# Molecular Recognition on a DUF2092 Domain from Natrialbaceae

## The target and its site

The target is a DUF2092 domain-containing protein from Natrialbaceae, a family of salt-loving archaea; the sequence shown may be a single domain of it. The binder is a minibinder of 93 residues, built from helices and two short strands. No binding has been measured here: structures and effects alike are computed.

Target sequence: MIAGQLALLAEAAADPLENHHDQTGRALEVEETQTYLGDDLTIQSGMVAGEVPQEEERVLLDGHEIETETRNVTRRVASEWVADVDGEGWILAEQTHTSGLEHEPDWPFNDFSRFAGPEIAPVQLKPWEFVRNQRDADRTWTVEMVTQESNLDDTTIEWGNGALKSKATDADVGVALTTFWRDTHVRLVIYSSGYLAIWEPAEMEPELLGRFIHEEIVPIATFDDDADVEEDEGAEQTTLEDSGAEA

Starting binder sequence: SEKRAQEVVQEFLKKMKDKFKKHIKENGKLTAQDFLDILRETVMEMLNSLNEEDLDYFLDFLIDVDMGMLIRMLDLEVEKDENGEIILKFKGQ

Predicted structure:
């Protein structure tokens, strides 16, 4: 399974990534670099290592009292990555190789910014536009699962019962599907949070993976939607990601 | 056309309402989790069954809709039960 978090560079890097090691134990290692001049692509892959904070809870017995204490510890982690930093400006960072770190989508990107130079931002993916693109490409595809995490809370109660207020926070939408891309059956899930996983094929050469991300995922990626809220100032509704698609 | 887009959305809402009514009849209530489970199931069914044109209309709807709009379009009200669990009921029930 190939699984990771996508990020975009605010602007493309001037040069491909190079090996970097610093004295604080942070490292970026480039294992492969392949340039495809006809496609204006430079696909790189490798490893990134850094440190992440983690909370540790301890149970203390002091005399006859039971107490809990929360401490911040630092854990060293490593992640595999695939990128095209000087073309379109994107990085796919795999989940960490150390256990116990869930949903740390931003951790490797601080280290990339340190070494690459341009600011790196998390993305949102547009799962419904991904489905549309599979239809438009006239290929075989099937939706296997839809996931939606949503909190129905007091804001939803007010909104659902007819009060006009800021809408409830949008849920993280996930779409799992099978699609036939470049003579390959690709079975994957994408999330609006920028997370994706590919189960079939279980492995891809960095070139093939980089081409898949470039051709199929980057076109449905957008920067953080906080900027989109200001573009909807003419309406009482909160932002929908497609409001800019009509241009 | 706008008429066809509205018909596709109404088909979806009808499927949702029919499943909610069945669920409430069988289980006595519709929880927030039940709502989300039925929503996911119904969206997947629509995505796999619609032709190319109708799929386009449905995708446009999914892009535009949020949870609050959907709850209102389904004529549901959101309440908390005595344990603080969020439940949904049809208006007038």
């Amino acid at each position: 399974m190939i699984a990771g978090q996508l990020a975009l560079l605010a602007e493309a890097a001037a040069d491909p990534l190079e090996n970097h090691h610093d004295q604080t134990g942070r490292a970026l290692e480039v294992e492969e670099t392949q340039t495809y001049l006809g496609d204006d692509l430079t696909i790189q892959s490798g490893m990134v290592a850094g440190e992440v904070p983690q909370e540790e809870e301890r149970v203390l017995l002091d005399g006859h009292e039971i107490e809990t204490e929360t401490r911040n510890v630092t854990r060293r982690v490593a992640s595999e990555w695939v990128a095209d930093v000087d073309g379109e400006g994107w990085i796919l960072a795999e989940q960490t190789h150390t256990s116990g770190l869930e949903h740390e989508p931003d951790w490797p990107f601080n280290d990339f910014s340190r070494f690459a130079g341009p600011e790196i931002a998390p993305v949102q993916l547009k799962p419904w536009e991904f489905v549309r693109n599979q239809r438009d490409a006239d290929r075989t595809w099937t939706v296997e699962m839809v996931t939606q995490e949503s909190n129905l809370d007091d804001t939803t109660i007010e909104w659902g019962n007819g009060a006009l207020k800021s809408k409830a926070t949008d849920a993280d939408v996930g779409v799992a599907l099978t699609t036939f891309w470049r003579d390959t059956h690709v079975r994957l899930v994408i999330y609006s949070s920028g997370y994706l996983a590919i189960w079939e094929p279980a492995e891809m050469e960095p070139e093939l993976l980089g081409r898949f991300i470039h051709e199929e995922i980057v076109p449905i990626a957008t920067f953080d939607d906080d900027a989109d809220v200001e573009e909807d100032e003419g309406a009482e509704q909160t932002t929908l990601e497609d409001s800019g698609a009509e241009a | 056309s706008e008429k066809r887009a509205q018909e596709v959305v109404q088909e979806f809402l009808k499927k949702m309402k029919d499943k909610f009514k069945k669920h409430i009849k069988e289980n006595g209530k519709l929880t927030a989790q039940d709502f989300l489970d039925i929503l996911r199931e119904t969206v997947m069914e629509m995505l796999n069954s619609l032709n190319e044109e109708d799929l386009d209309y449905f995708l446009d709807f999914l892009i535009d809709v949020d949870m609050g709009m959907l709850i209102r379009m389904l004529d549901l009200e959101v309440e908390k039960d005595e344990n603080g669990e969020i439940i949904l009921k049809f208006k007038g029930q």

The site combines a helix, a strand and nearby loops. The target helix offers Trp128, a broad aromatic surface, beside the positively charged Arg132 and Arg135. The strand contributes Val143 and Glu144, and the loops contribute Leu152, Asp153, Ile157 and Trp159. In the starting model, the binder's helix 2 lies largely against the strand and Trp128, its helix 3 against the target helix, and its two strands against the loops. Each mutant below is compared with the current lead, which at the outset is the starting design.

## The target helix: arginines and a tryptophan

The first mutation, D56R, falls in the binder's helix 3. Asp56 forms salt bridges with the target's Arg132 and Arg135 and also packs against Arg135. The predicted interface of the mutant is likely far worse than that of the current lead, which stays in place. The model finds no dependable placement for the mutant, so no new contacts can be read. A likely reason is charge: arginine brings a positive group towards two others.

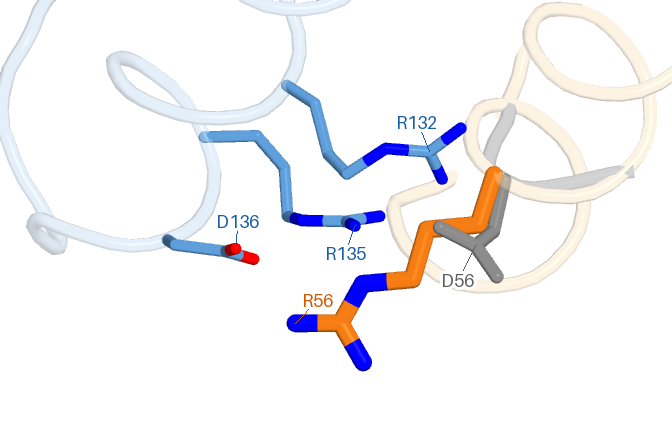
Close-up of D56R, with the binder's old side chain in gray, the new one in orange, and the target's Arg132, Arg135 and Asp136 in blue. Dashes in these pictures mark polar contacts in a single prediction; the text counts only contacts that most of the models share.

V65T lies in the loop after helix 3, where Val65 has no steady contact with the target. The mutant shows essentially unchanged predicted binding, and the current lead is kept. Thr65 makes no steady contact either. The two side chains are similar in size, and a small change in polarity away from the interface would be expected to matter little.

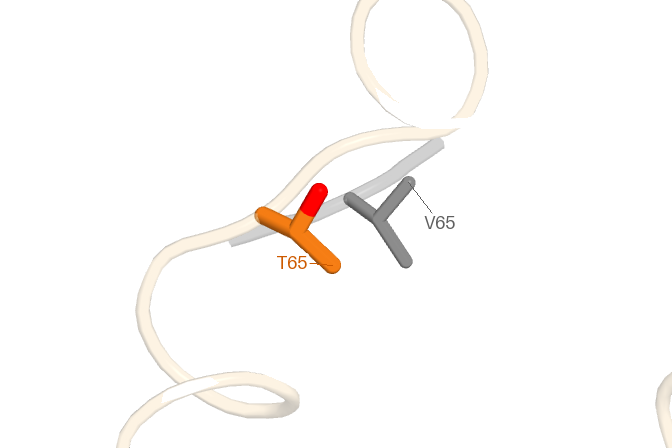
Close-up of V65T, where no target residue is close enough to be drawn.

L62F returns to helix 3, where Leu62 packs on the target's Trp128. Judged against the current lead, the predicted effect on binding is a large reduction, and the mutation is dropped. Phe62 still packs on Trp128, but the pose shifts, and the backbone hydrogen bond from the binder's Val78 to the target's Asn161 disappears. The bulkier ring may fit this position poorly, though the contacts alone do not account for so large a loss.

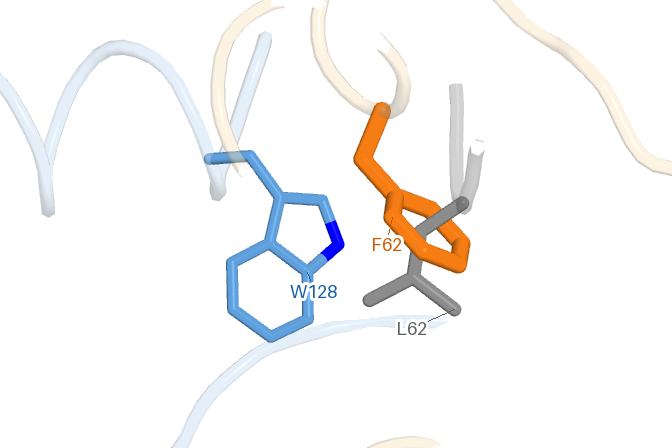
Close-up of L62F beside the target's Trp128.

D56E revisits the acid that bridges Arg132 and Arg135, this time keeping its negative charge. The mutation is predicted to make the binder less sticky towards the target, by a plain margin, and the current lead stands. In a different pose, Glu56 keeps a salt bridge with Arg132, while the contacts with Arg135 are gone. Charge alone therefore seems insufficient here; the longer side chain may not suit the arrangement that aspartate allows.

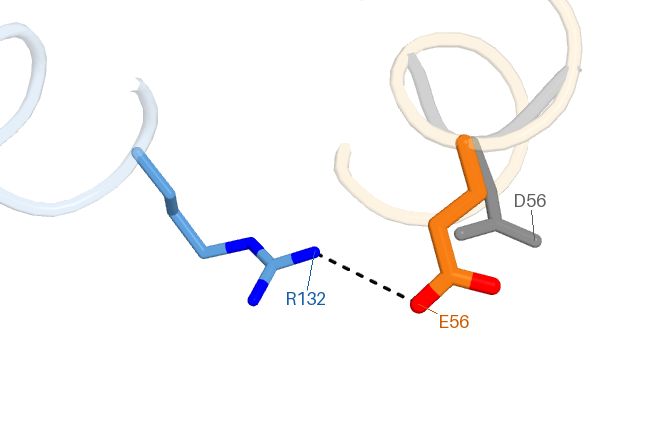
Close-up of D56E with the target's Arg132.

L59D also sits in helix 3, where Leu59 packs on the target's Trp128, Val131 and Arg132. Taken alone, this mutant may well bind the target far less tightly than the current lead, according to the prediction, and it is not carried forward. No trustworthy pose emerges from which to read contacts. The probable cause is the exchange of a greasy side chain for a charged one beside Trp128 and Val131, a cost that the nearby Arg132 does not appear to repay.

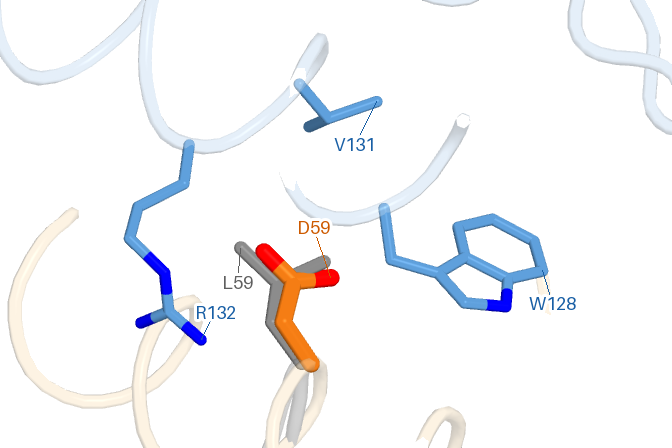
Close-up of L59D with the target's Trp128, Val131 and Arg132.

## The second strand and the binder's far faces

I86V changes the binder's strand 2, where Ile86 packs on the target's Leu152 and Asp153. According to the structural model, the mutation increases predicted binding, and it is carried forward: the current lead now contains Val86. In a shifted pose, Val86 packs on Asp153, Thr156 and Ile157, giving up Leu152. The Val78 backbone hydrogen bond to the target's Asn161 is lost, yet the prediction still improves. The smaller side chain may simply sit better against this loop.

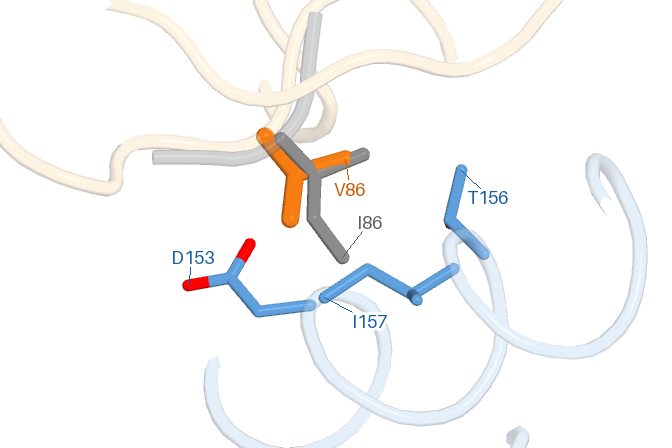
Close-up of I86V with the target's Asp153, Thr156 and Ile157.

F61N replaces an aromatic residue in helix 3 that has no steady contact with the target. The predicted interface is likely worse than that of the current lead, which is retained. Asn61 touches nothing steadily either, but the whole pose is different. Direct contacts do not explain the result; one possibility is that the large, nonpolar Phe61 helps to hold the binder's own fold together.

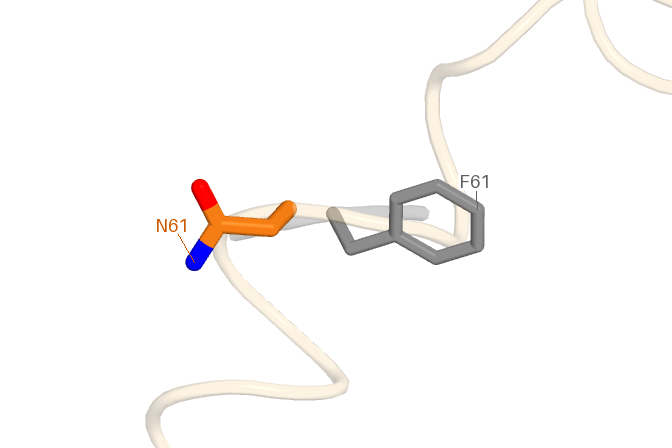
Close-up of F61N, where no target residue is close enough to be drawn.

M69D lies in the binder's helix 4, at another position without steady target contact. The mutant shows poorer predicted binding, and the current lead remains unchanged. Asp69 gains no steady contact, and the pose shifts. The contacts again leave the loss unexplained, although placing a charge where a nonpolar side chain stood may disturb the binder itself.

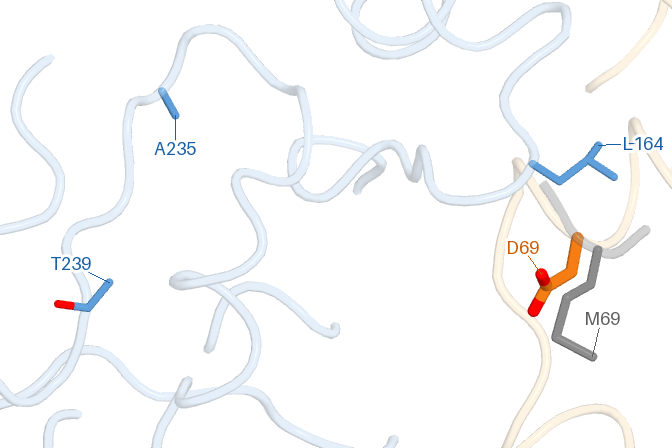
Close-up of M69D with the target's Leu164, Ala235 and Thr239.

## Around Arg132 and across to Trp159

D60E concerns helix 3, where Asp60 forms a salt bridge with the target's Arg132. The predicted effect on binding, judged against the current lead, is a large reduction, so Asp60 is kept. The model offers no reliable pose for the mutant. Since the negative charge is preserved, the extra length of glutamate is the likelier difficulty.

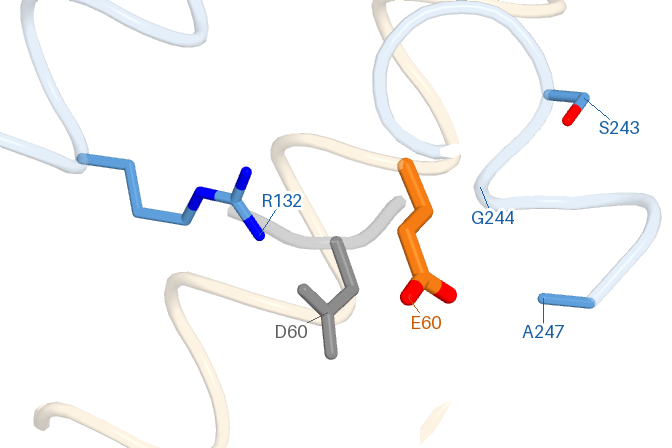
Close-up of D60E with the target's Arg132, Ser243, Gly244 and Ala247.

D66E makes the same exchange in the loop after helix 3. In the current lead, Asp66 has no steady contact with the target. The mutation is predicted to render the binder less sticky towards the target, and it is set aside. Glu66 makes no steady contact, but the pose shifts: the binder's Arg40 moves from the target's Met145 to Val146 and Thr147, Val43 gains Val146, Leu39 loses Met145, and Ile63 loses Arg132. The loss may follow from this rearrangement, but position 66 itself offers no direct explanation.

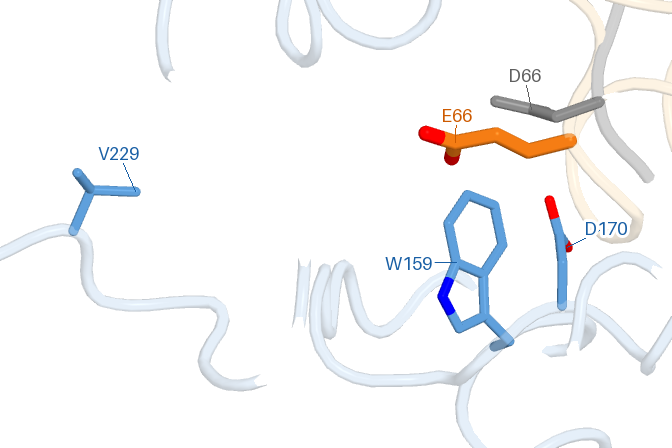
Close-up of D66E with the target's Trp159, Asp170 and Val229.

M67Y is in helix 4, where Met67 packs on the target's Trp159. Taken alone, the mutant may well bind about as tightly as the current lead, in the model's estimate, and the lead does not change. Tyr67 keeps Trp159 and adds Leu152 and Val173, while the binder's Ile71 lets go of Trp159. The larger aromatic side chain reaches more of the target, but that gain is perhaps offset by the loss nearby.

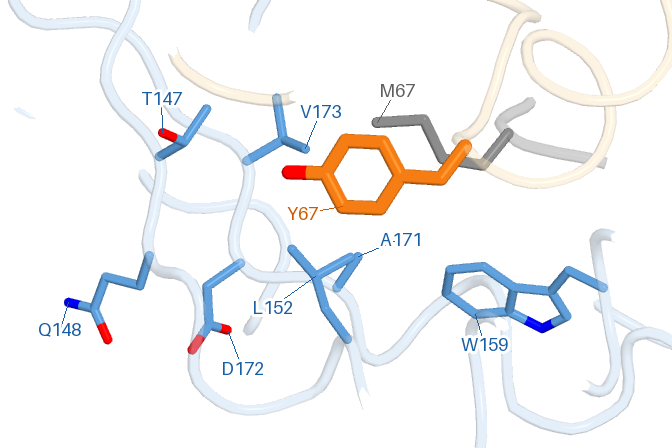
Close-up of M67Y with target residues including Leu152, Trp159 and Val173.

## The first strand and helix 3

K80I alters the binder's strand 1, where Lys80 packs on the target's Ile157. According to the structural model, the mutation greatly decreases predicted binding, and Lys80 stays. Ile80 has no steady target contact. Elsewhere in the shifted pose, the side chains of Arg40 and Asn48 gain hydrogen bonds to the target's backbone at Gln148 and Val143, and Leu47 gains Val143; in exchange, Leu39 and Arg40 lose Met145, and Met44 loses Glu144. The new contacts evidently do not compensate, and the shorter, uncharged side chain may be unable to replace what lysine provides.

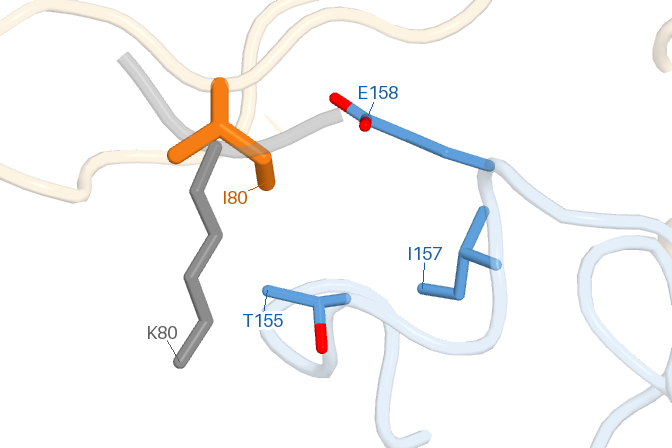
Close-up of K80I with the target's Thr155, Ile157 and Glu158.

D60F tests the partner of Arg132 again, with an aromatic ring replacing the acid and its salt bridge. The predicted interface is likely far worse than that of the current lead, which is kept. Phe60 finds no steady contact, and the pose is different. The natural inference is that a nonpolar ring cannot supply the negative charge that pairs with Arg132.

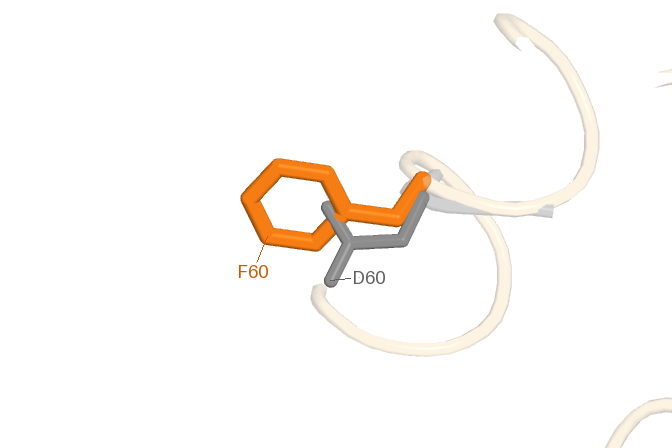
Close-up of D60F, where no target residue is close enough to be drawn.

I63Q, also in helix 3, replaces a residue that packs on the target's Trp128, Glu129 and Arg132. The mutant shows poorer predicted binding and is not retained. Gln63 still packs on Trp128 and forms a hydrogen bond with Glu129, but contact with Arg132 is gone. The pose shifts as well: Arg40 trades Met145 for Val146, Thr147 and the backbone of Gln148, while Leu39 loses Met145 and Ile71 loses Trp159. One polar contact seems a poor exchange for nonpolar packing here.

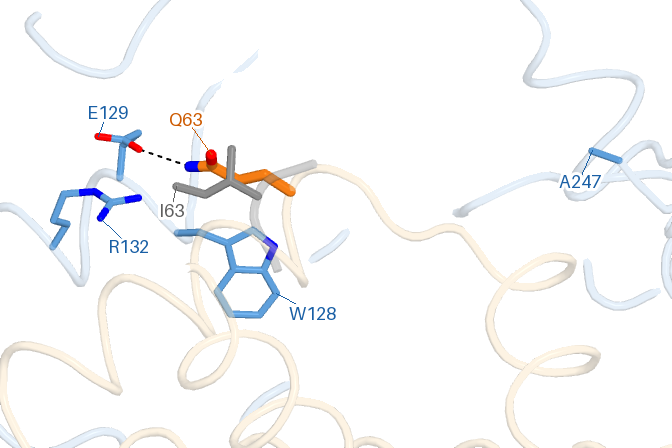
Close-up of I63Q with the target's Trp128, Glu129, Arg132 and Ala247.

## The centre of the interface

L47Y lies in the binder's helix 2, where Leu47 packs on the target's Trp128. The predicted effect on binding, judged against the current lead, is an improvement, and the mutation is carried forward: the lead now holds both Val86 and Tyr47. Tyr47 packs on Trp128, Val131 and Val143, and the binder's Met44 gains contact with Met145. A larger aromatic side chain probably covers more of this largely nonpolar patch.

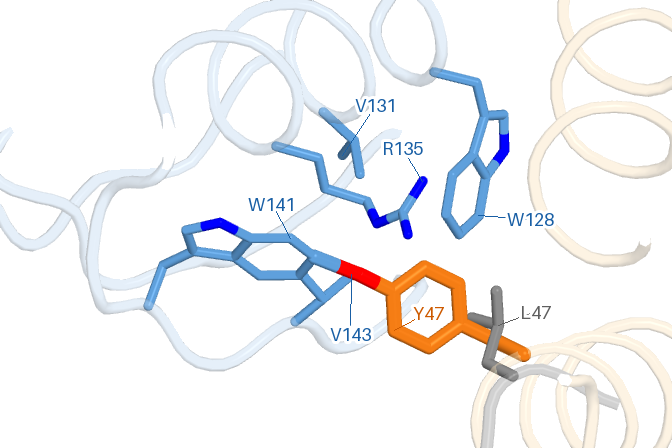
Close-up of L47Y with the target's Trp128, Val131, Arg135, Trp141 and Val143.

L59A revisits the helix 3 leucine, which in the current lead packs on the target's Trp128 and Arg132. The mutation is predicted to make the binder much less sticky towards the target, and Leu59 is kept. Ala59 retains only a marginal contact with Trp128, and the neighbouring Ile63 loses Arg132 as the pose shifts. The small side chain likely leaves too little nonpolar surface at this point.

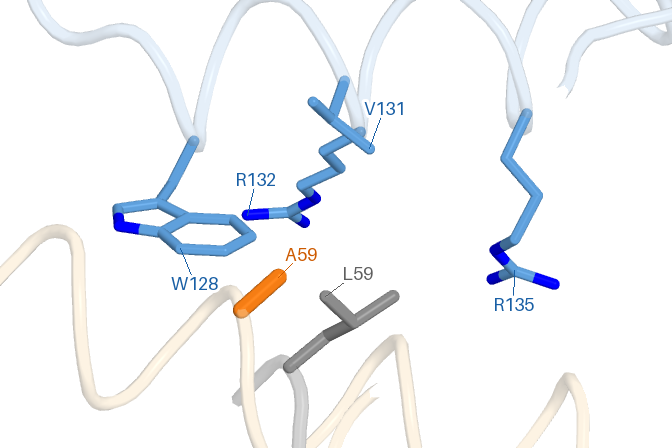
Close-up of L59A with the target's Trp128, Val131, Arg132 and Arg135.

## The first strand and the edge of helix 2

V78F is in strand 1, where Val78 packs on the target's Ile157. Taken alone, the mutant may well bind about as tightly as the current lead, by prediction, and the lead is unaltered. Phe78 turns to Trp159 and Thr169 instead, and the binder's Gln33 gains contact with Glu149. The larger ring appears to exchange one set of contacts for another without net benefit.

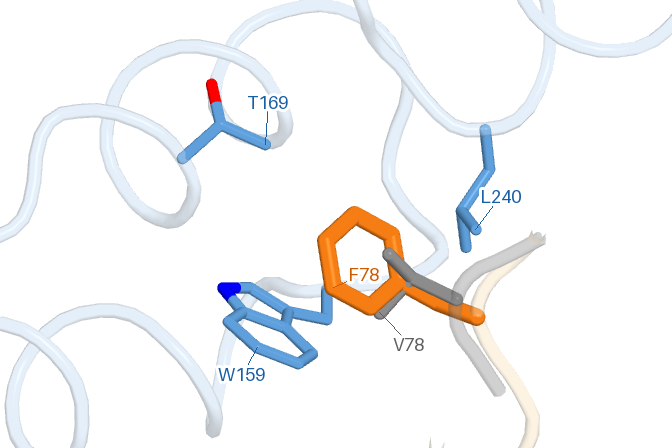
Close-up of V78F with the target's Trp159, Thr169 and Leu240.

L39Q changes a helix 2 residue that packs on the target's Met145. According to the structural model, the mutation leaves predicted binding about where it was, and the current lead is kept. Gln39 still packs on Met145, and in a shifted pose the binder's Asp64 gains a salt bridge with the target's Lys126. The retained contact may explain why this change in polarity is tolerated.

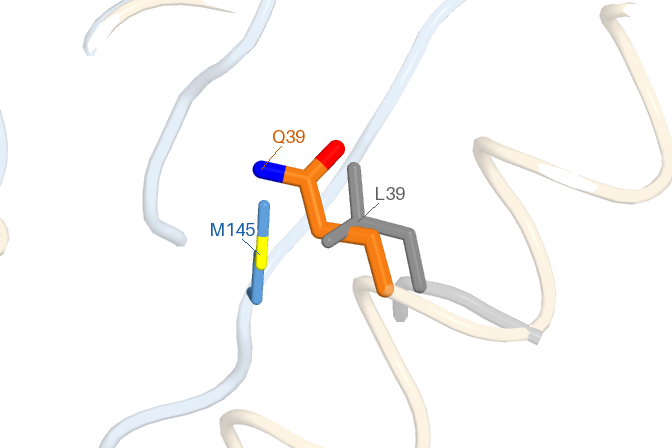
Close-up of L39Q with the target's Met145.

The series ends here. The overall best design is the starting binder with I86V/L47Y, and it is predicted to be far better than the start.

Final binder sequence: SEKRAQEVVQEFLKKMKDKFKKHIKENGKLTAQDFLDILRETVMEMYNSLNEEDLDYFLDFLIDVDMGMLIRMLDLEVEKDENGEVILKFKGQ

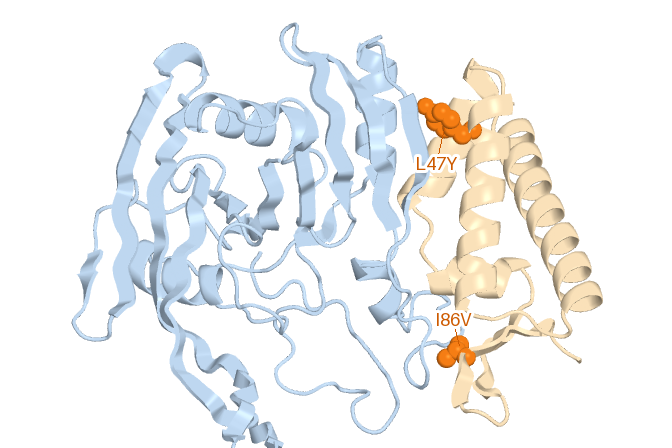
The whole final complex, with the target in pale blue, the binder in pale orange, and the side chains that differ from the start as orange spheres.

## What this target wants from a binder

The predictions favor a nonpolar core over the target's Trp128. At position 59, leucine is preferred to both aspartate and alanine, so the side chain should be greasy and of adequate size. More bulk is not always welcome: at position 62, leucine is preferred to phenylalanine, whereas at position 47, tyrosine improves on leucine. Position 63 favors isoleucine over glutamine, even though glutamine gains a hydrogen bond.

Beside this core, the target's arginines favor acids of the right length. Aspartate is preferred at position 60, where glutamate and phenylalanine both fare far worse. It is also preferred at position 56, where glutamate is worse and arginine much worse. That second lesson comes from the starting design; in the final model, Asp56 has no listed contact, and Glu52 forms the salt bridge with Arg135.

Against the loops, valine at position 86 is favored over isoleucine, and lysine at position 80 over isoleucine. Positions 39, 67 and 78 tolerate the single substitutions tried, even when their contacts change, so added contacts alone do not guarantee a gain. Position 65 also tolerates its one conservative change.

The main things to avoid are positive charge facing the arginines, polar or undersized replacements in the Trp128 core, and the assumption that residues without target contacts are free to vary. F61N, M69D and D66E are all predicted to weaken binding without a direct contact to explain it. Each of these lessons rests on one or two substitutions per position, and whether any of these designs binds remains unknown.